Interviewer: The site on our target, a helix-turn-helix protein from Pseudomonadota, mixes nonpolar side chains with histidines and charged groups. How does a minibinder cover the greasy parts without depriving the polar ones of partners?

The target sequence: MEITWADRIKALEQRGWSLTEIGRAIGKSPQTVSDIKQGRTKEPGGMAAVQLHHLYATGAKPAGAAA

The starting binder: SLVEEIAREGSEGLVDRFVDEKAEVYKKLLTQLFNSSRRKNRRYMRKLISLIIKLVDEETRKLSPRVRERIKRRIRSRLERFVDELVERRRAAQ

In silico complex, binder last:
């Protein structure tokens, strides 16, 4: 079963990532991340998709989560 | 983690397992992007592989330089071969 890119973003949010932090990590604006989360953009560009998948698959936590 | 086990023991079997698991994860991603992307060309897919290798390099930063380079080389080779097969299958189907 294939999960959506929106699902990956929601999973990262549940781990403590903000849309701004996700955007910084994948090289996109928070608005672009929000567009993907909301389904307005179905798939991030390939470079951003690789980075987003990496964050999701490795269980990465944002640097700010330690605070 | 498997990286920490490799750092501790350095066994060939653990390195093989890490390479296999990473290659499988990224083959699935590359297939997904290849099937959905307007840019179904080898050059673009190889750019994606280079990014993947940078991420693997960061993930394996605890490991000795020799082990890190071996892992990266093996993963890169597998992914490049896989992309070549995807591109060739598409060409043959046209």
């Amino acid at each position: 079963m294939e999960i959506t890119w929106a699902d990956r973003i929601k999973a990262l949010e549940q781990r403590g990532w903000s849309l701004t932090e996700i955007g910084r990590a994948i090289g996109k604006s928070p608005q672009t991340v929000s567009d993907i989360k909301q389904g307005r953009t179905k798939e991030p560009g390939g470079m951003a998709a690789v980075q987003l998948h990496h964050l999701y698959a490795t269980g990465a936590k944002p640097a700010g989560a330690a605070a | 983690s498997l990286v920490e086990e490799i750092a501790r023991e350095g066994s060939e079997g653990l390195v093989d397992r890490f390479v296999d698991e990473k290659a499988e994860v990224y083959k699935k991603l590359l297939t997904q992007l290849f099937n959905s992307s307007r840019r179904k060309n080898r050059r673009y897919m190889r750019k994606l592989i280079s990014l993947i290798i940078k991420l693997v390099d960061e993930e394996t930063r605890k490991l000795s330089p020799r082990v890190r380079e071996r892992i990266k080389r093996r993963i890169r080779s597998r992914l490049e071969r896989f992309v070549d097969e995807l591109v060739e299958r598409r060409r043959a189907a046209q």

Designer: At the outset, binder helix 2 lays V25, Y26, L29 and L33 across the site, and its S36 hydrogen-bonds to target E43. Helix 3 adds Y44, L48, L51, I52 and L55. Every structure and outcome here is computed rather than measured. Each variant is compared with the parent sequence, meaning the best design so far.

Interviewer: Is L48->Y/L51->M/I52->Y harmful or helpful to the complex?

Designer: Harmful, by prediction. These helix 3 residues cover target G46, M47, V50 and Q51 in the parent, whereas the variant has no reliable docked position. Two tyrosines may be too bulky here, though no swap is isolated.

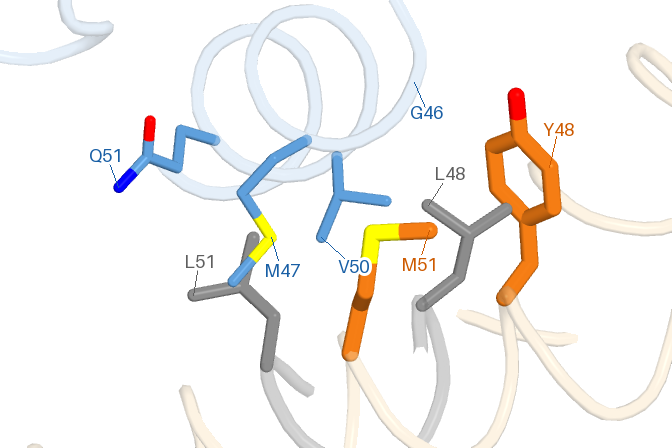
Binder swaps L48->Y/L51->M by target G46, M47, V50 and Q51, with old side chains gray, new ones orange and target residues blue. These views use one predicted model apiece and draw its polar contacts as dashes; the discussion ignores those that don't recur across predictions.

Interviewer: Is it correct that L55->Y outperforms the parent sequence?

Designer: No, predicted performance is on par, so leucine stays. Tyrosine keeps the contact with target H54 and adds V50 and Q51, but binder L51 loses Q51. The gain and loss may cancel.

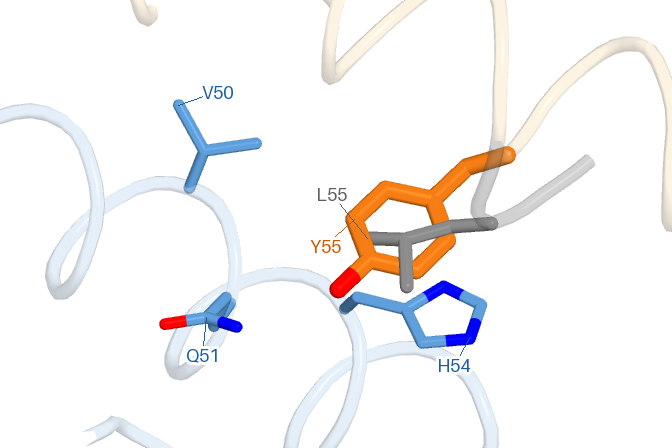
L55->Y beside target V50, Q51 and H54.

Interviewer: Rank L29->A/L55->R/E59->K against the parent. Which binds more strongly?

Designer: The parent is expected to. Its L29 rests against target W5, V50 and H53, its L55 meets H54, and its E59 grazes H54 and T58. The variant cannot be placed with confidence, perhaps because it gives up two nonpolar contacts.

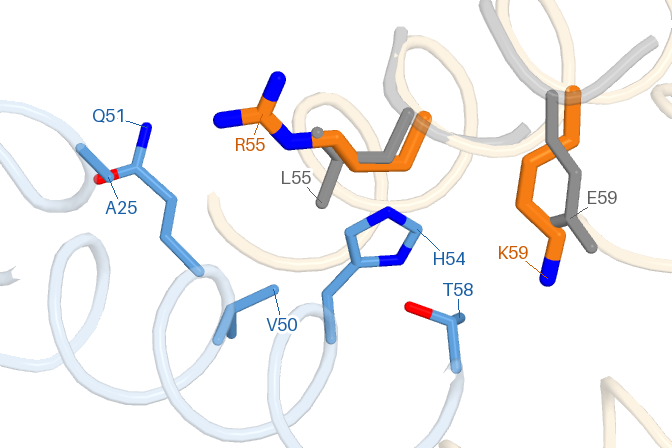
L55->R/E59->K near target V50, Q51, H54 and T58.

Interviewer: How does L33->I/K47->I alter the interaction?

Designer: Modelled binding is essentially unaltered, and the parent stays. Isoleucine at 33 keeps target G46 and A49 but loses E43, while either residue at 47 only brushes target M47.

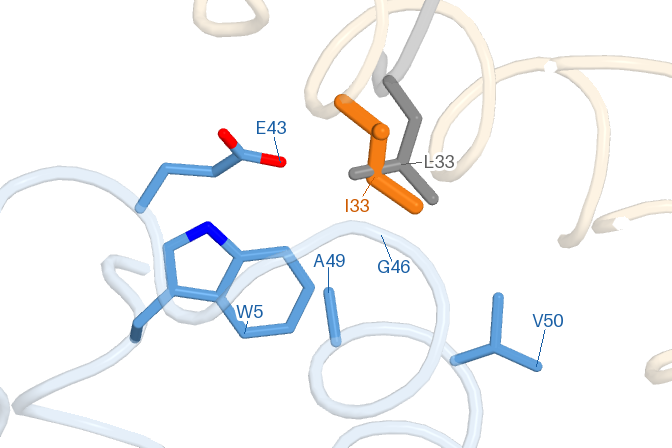
L33->I among target W5, E43, G46 and A49.

Interviewer: Does Q32->Y/L33->R/L51->V help or harm?

Designer: It is predicted to harm, with no dependable binding arrangement. In the parent, Q32 skims target W5, while L33 and L51 sit against the stretch from target E43 to Q51. Arginine may bring charge into a place better suited to leucine, but the other swaps could contribute.

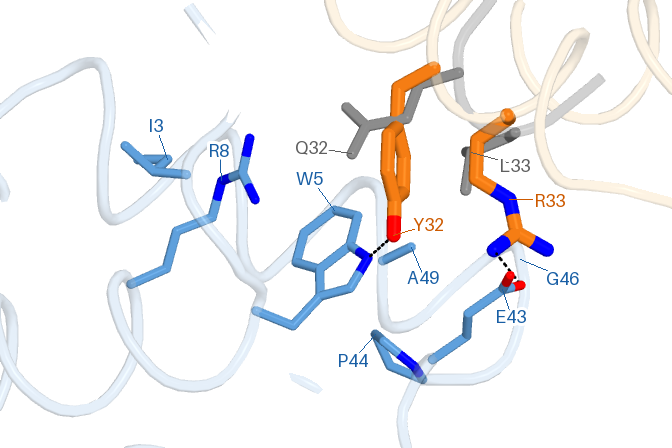
Q32->Y/L33->R near target I3, W5, R8, E43 and A49.

Interviewer: Does L29->Y/Y44->Q outperform the parent?

Designer: No, it underperforms in the prediction and finds no convincing fit. The parent has L29 against target W5, V50 and H53, and Y44 hydrogen-bonded to the target's G46 backbone. Crowding at 29 or loss of that bond could be responsible.

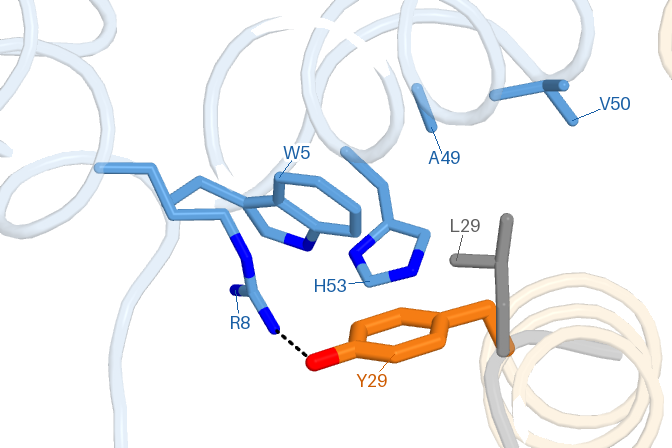
L29->Y beside target W5, A49, V50 and H53.

Interviewer: Which binds more strongly, E12->Q or the parent?

Designer: Neither; their predictions look equivalent, so the swap is dropped. This helix 2 position makes no lasting target contact, with or without its charge.

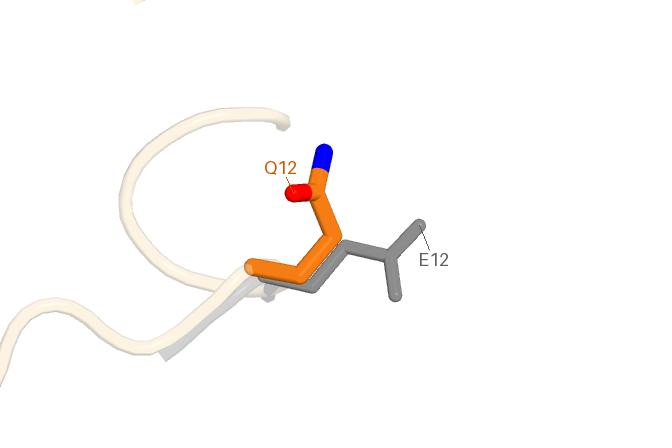
E12->Q, with no target residue close enough to draw.

Interviewer: What does R38->S do to the interaction?

Designer: It greatly enhances predicted binding, and this variant becomes the parent sequence. Neither residue at this loop position holds on to the target. Elsewhere, binder Q32 gains hydrogen bonds to target R8 and the I3 backbone and settles against W5, while binder L48 loses target M47 and binder L51 loses Q51. The altered loop may let helix 2 seat differently, but that is an inference.

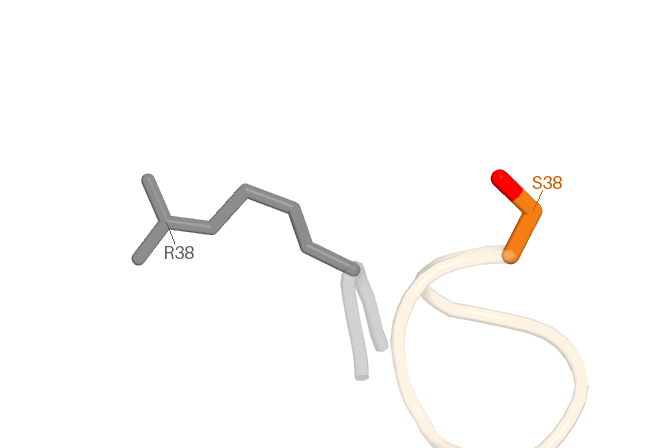
R38->S, with the old binder laid onto the new pose and no target residue near enough to draw.

Interviewer: Is S36->R/K40->P helpful or harmful?

Designer: Very harmful, computationally, leaving no trustworthy pose. The parent holds target E43 through a hydrogen bond from S36 and a salt bridge from loop residue K40. Both partners are replaced, and proline may also distort the loop.

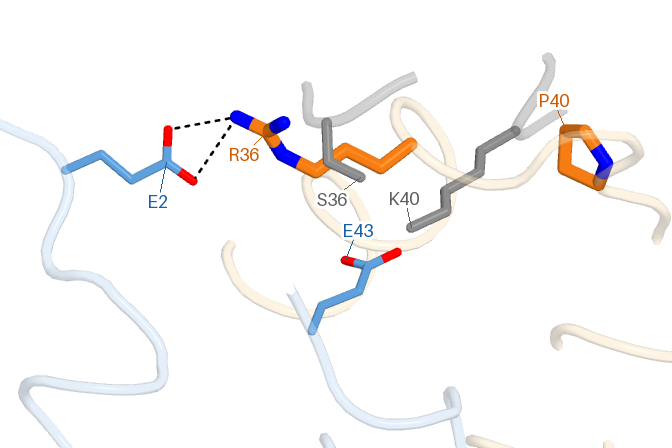
S36->R/K40->P near target E2 and E43.

Interviewer: Is it fair to say K28->I/L29->N beats the parent?

Designer: No, it is predicted to fall far short, and its placement is uncertain. Binder K28 has no stable contact, so suspicion falls on putting polar asparagine where leucine meets target W5, V50 and H53.

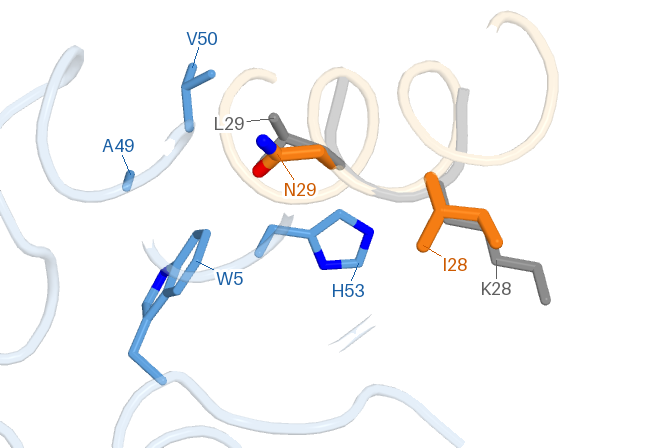
K28->I/L29->N by target W5, A49, V50 and H53.

Interviewer: How does K22->I/L29->Y/K40->M rank against the parent?

Designer: The parent is modelled as far stronger, and the variant has no clear docking mode. Binder K22 only grazes target T58, but L29 again gives way to a larger ring, and methionine cannot reproduce K40's salt bridge to target E43. Either could matter.

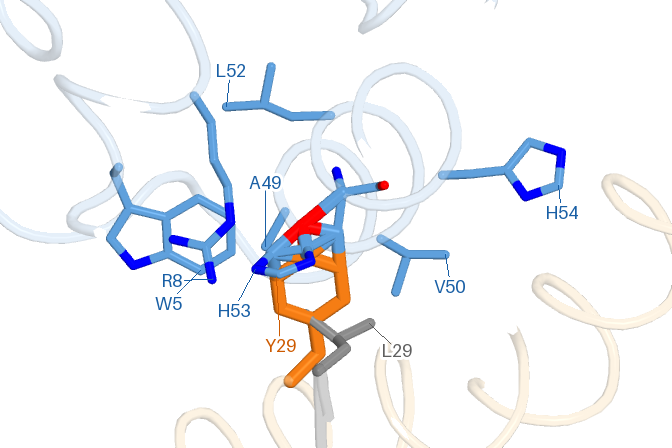
L29->Y among target W5, R8, V50, H53 and H54.

Interviewer: How does L14->D/L55->V change the interaction?

Designer: It is greatly enhanced in the prediction, and both swaps carry forward. Position 14 has no steady target contact before or after. Valine at 55 touches target V50 as well as leucine's partner H54, and binder L51 picks up target G46. A compact nonpolar group may let helix 3 nestle in, although valine cannot take sole credit.

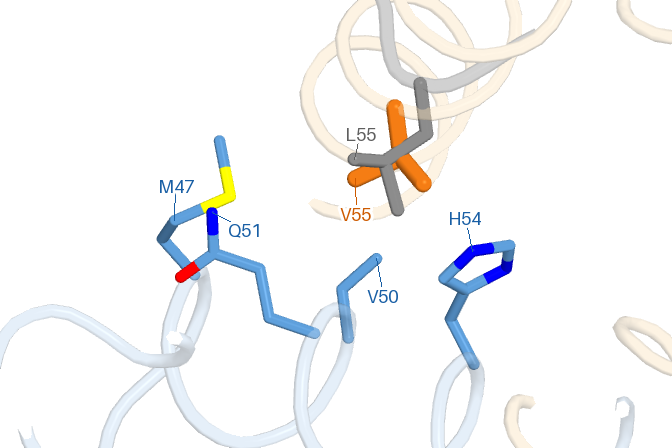
L55->V beside target M47, V50, Q51 and H54.

Interviewer: Does L29->N/Q32->Y/L33->N harm or help the complex?

Designer: It is expected to harm it badly, and no credible pose emerges. Both leucines that touch target W5 turn polar. The binder also loses the Q32 amide, which lies against target E2 and bonds to R8 and the I3 backbone.

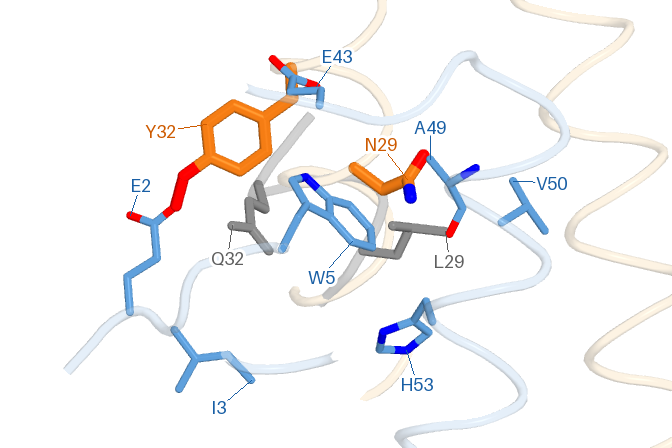
L29->N/Q32->Y near target E2, I3, W5, V50 and H53.

Interviewer: Would you say K40->R/V55->E outperforms the parent?

Designer: No, its predicted performance is far worse. Arginine preserves the salt bridge to target E43, but glutamate only skims M47, V50, Q51 and H54, where valine sits firmly on V50 and H54. That points to position 55, since a carboxylate is costly to bury against nonpolar surface.

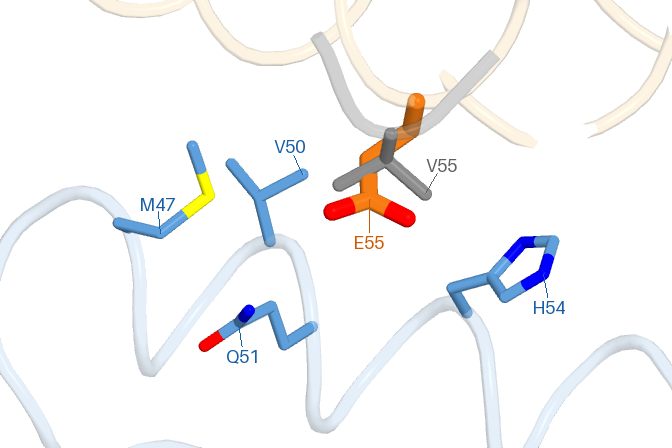
V55->E beside target M47, V50, Q51 and H54.

Interviewer: Between L48->V and the parent, which is stronger?

Designer: They look equivalent in the models, and leucine is retained. Valine trades contact with target G46 for a light touch on V50, and binder L33 loses target W5. Those contacts appear to allow some slack.

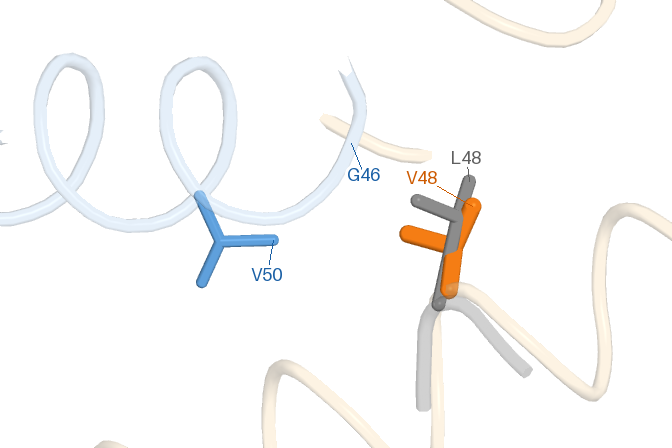
L48->V near target G46 and V50.

Interviewer: What is the effect of K40->P/S50->D/D57->G on the interaction?

Designer: Predicted binding is sharply diminished. Proline loses the salt bridge to target E43, while binder positions 50 and 57 have no lasting contact in either form. The missing bridge is a plausible cause, though glycine could also weaken helix 3.

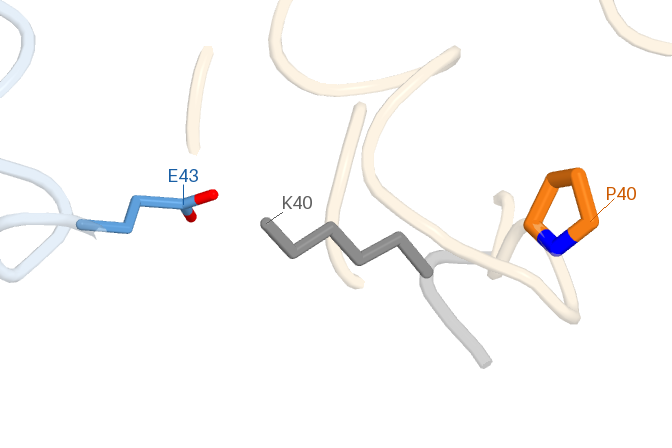
K40->P with target E43.

Interviewer: Is F18->Y/Y26->F/Y44->G harmful or helpful?

Designer: Helpful, by prediction, and all three swaps are kept. In this parent, Y26 hydrogen-bonds to target H54. Phenylalanine instead lies against V50 and H54, and binder K22 takes over bonding to H54. Positions 18 and 44 have no stable contact before or after, Y44's early bond having already gone. Added packing with a replacement polar partner may explain the gain, but the swaps are not separated.

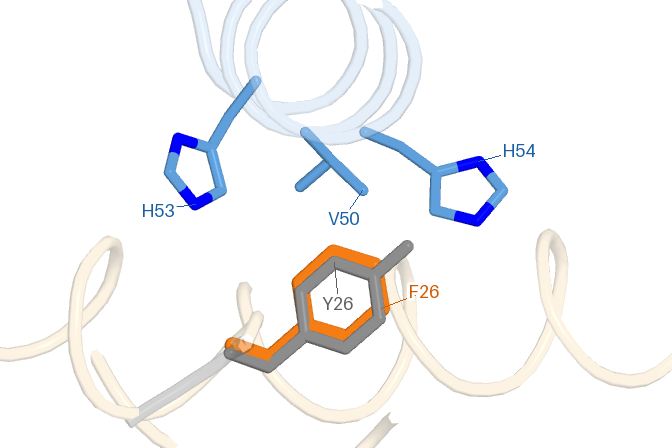
Y26->F beside target V50, H53 and H54.

Interviewer: Which design comes out best overall?

Designer: That variant, which carries L14->D/F18->Y/Y26->F/R38->S/Y44->G/L55->V. It has a confidently modelled interface and is predicted to bind far better than the start.

Its sequence: SLVEEIAREGSEGDVDRYVDEKAEVFKKLLTQLFNSSSRKNRRGMRKLISLIIKVVDEETRKLSPRVRERIKRRIRSRLERFVDELVERRRAAQ

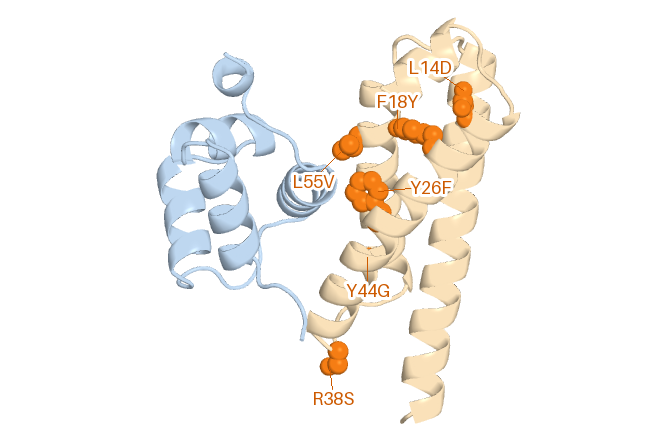
The whole final complex, with the target pale blue, the binder pale orange and side chains that differ from the start as orange spheres.

Interviewer: So what does this target want from a binder?

Designer: The predictions favor a nonpolar center. On binder helix 2, that means F26 against target V50 and H54, L29 against W5, V50 and H53, and leucine or isoleucine at 33. On helix 3, aliphatic residues at 48, 51, 52 and 55 cover target G46, M47, V50 and H54, with valine at 55 in the best design.

Around that center, they favor matched polar partners: binder Q32 for target R8 and the I3 backbone, binder S36 and a positive residue at 40 for target E43, and binder K22 for target H54. They also prefer serine to arginine at loop position 38, despite its lack of direct contact.

They disfavor variants with alanine, asparagine or tyrosine at 29, polar or charged residues at 33, charge at 55, proline at 40, or paired tyrosines at 48 and 52. Each of those warnings comes from combined swaps, so the blame on any single position remains an inference.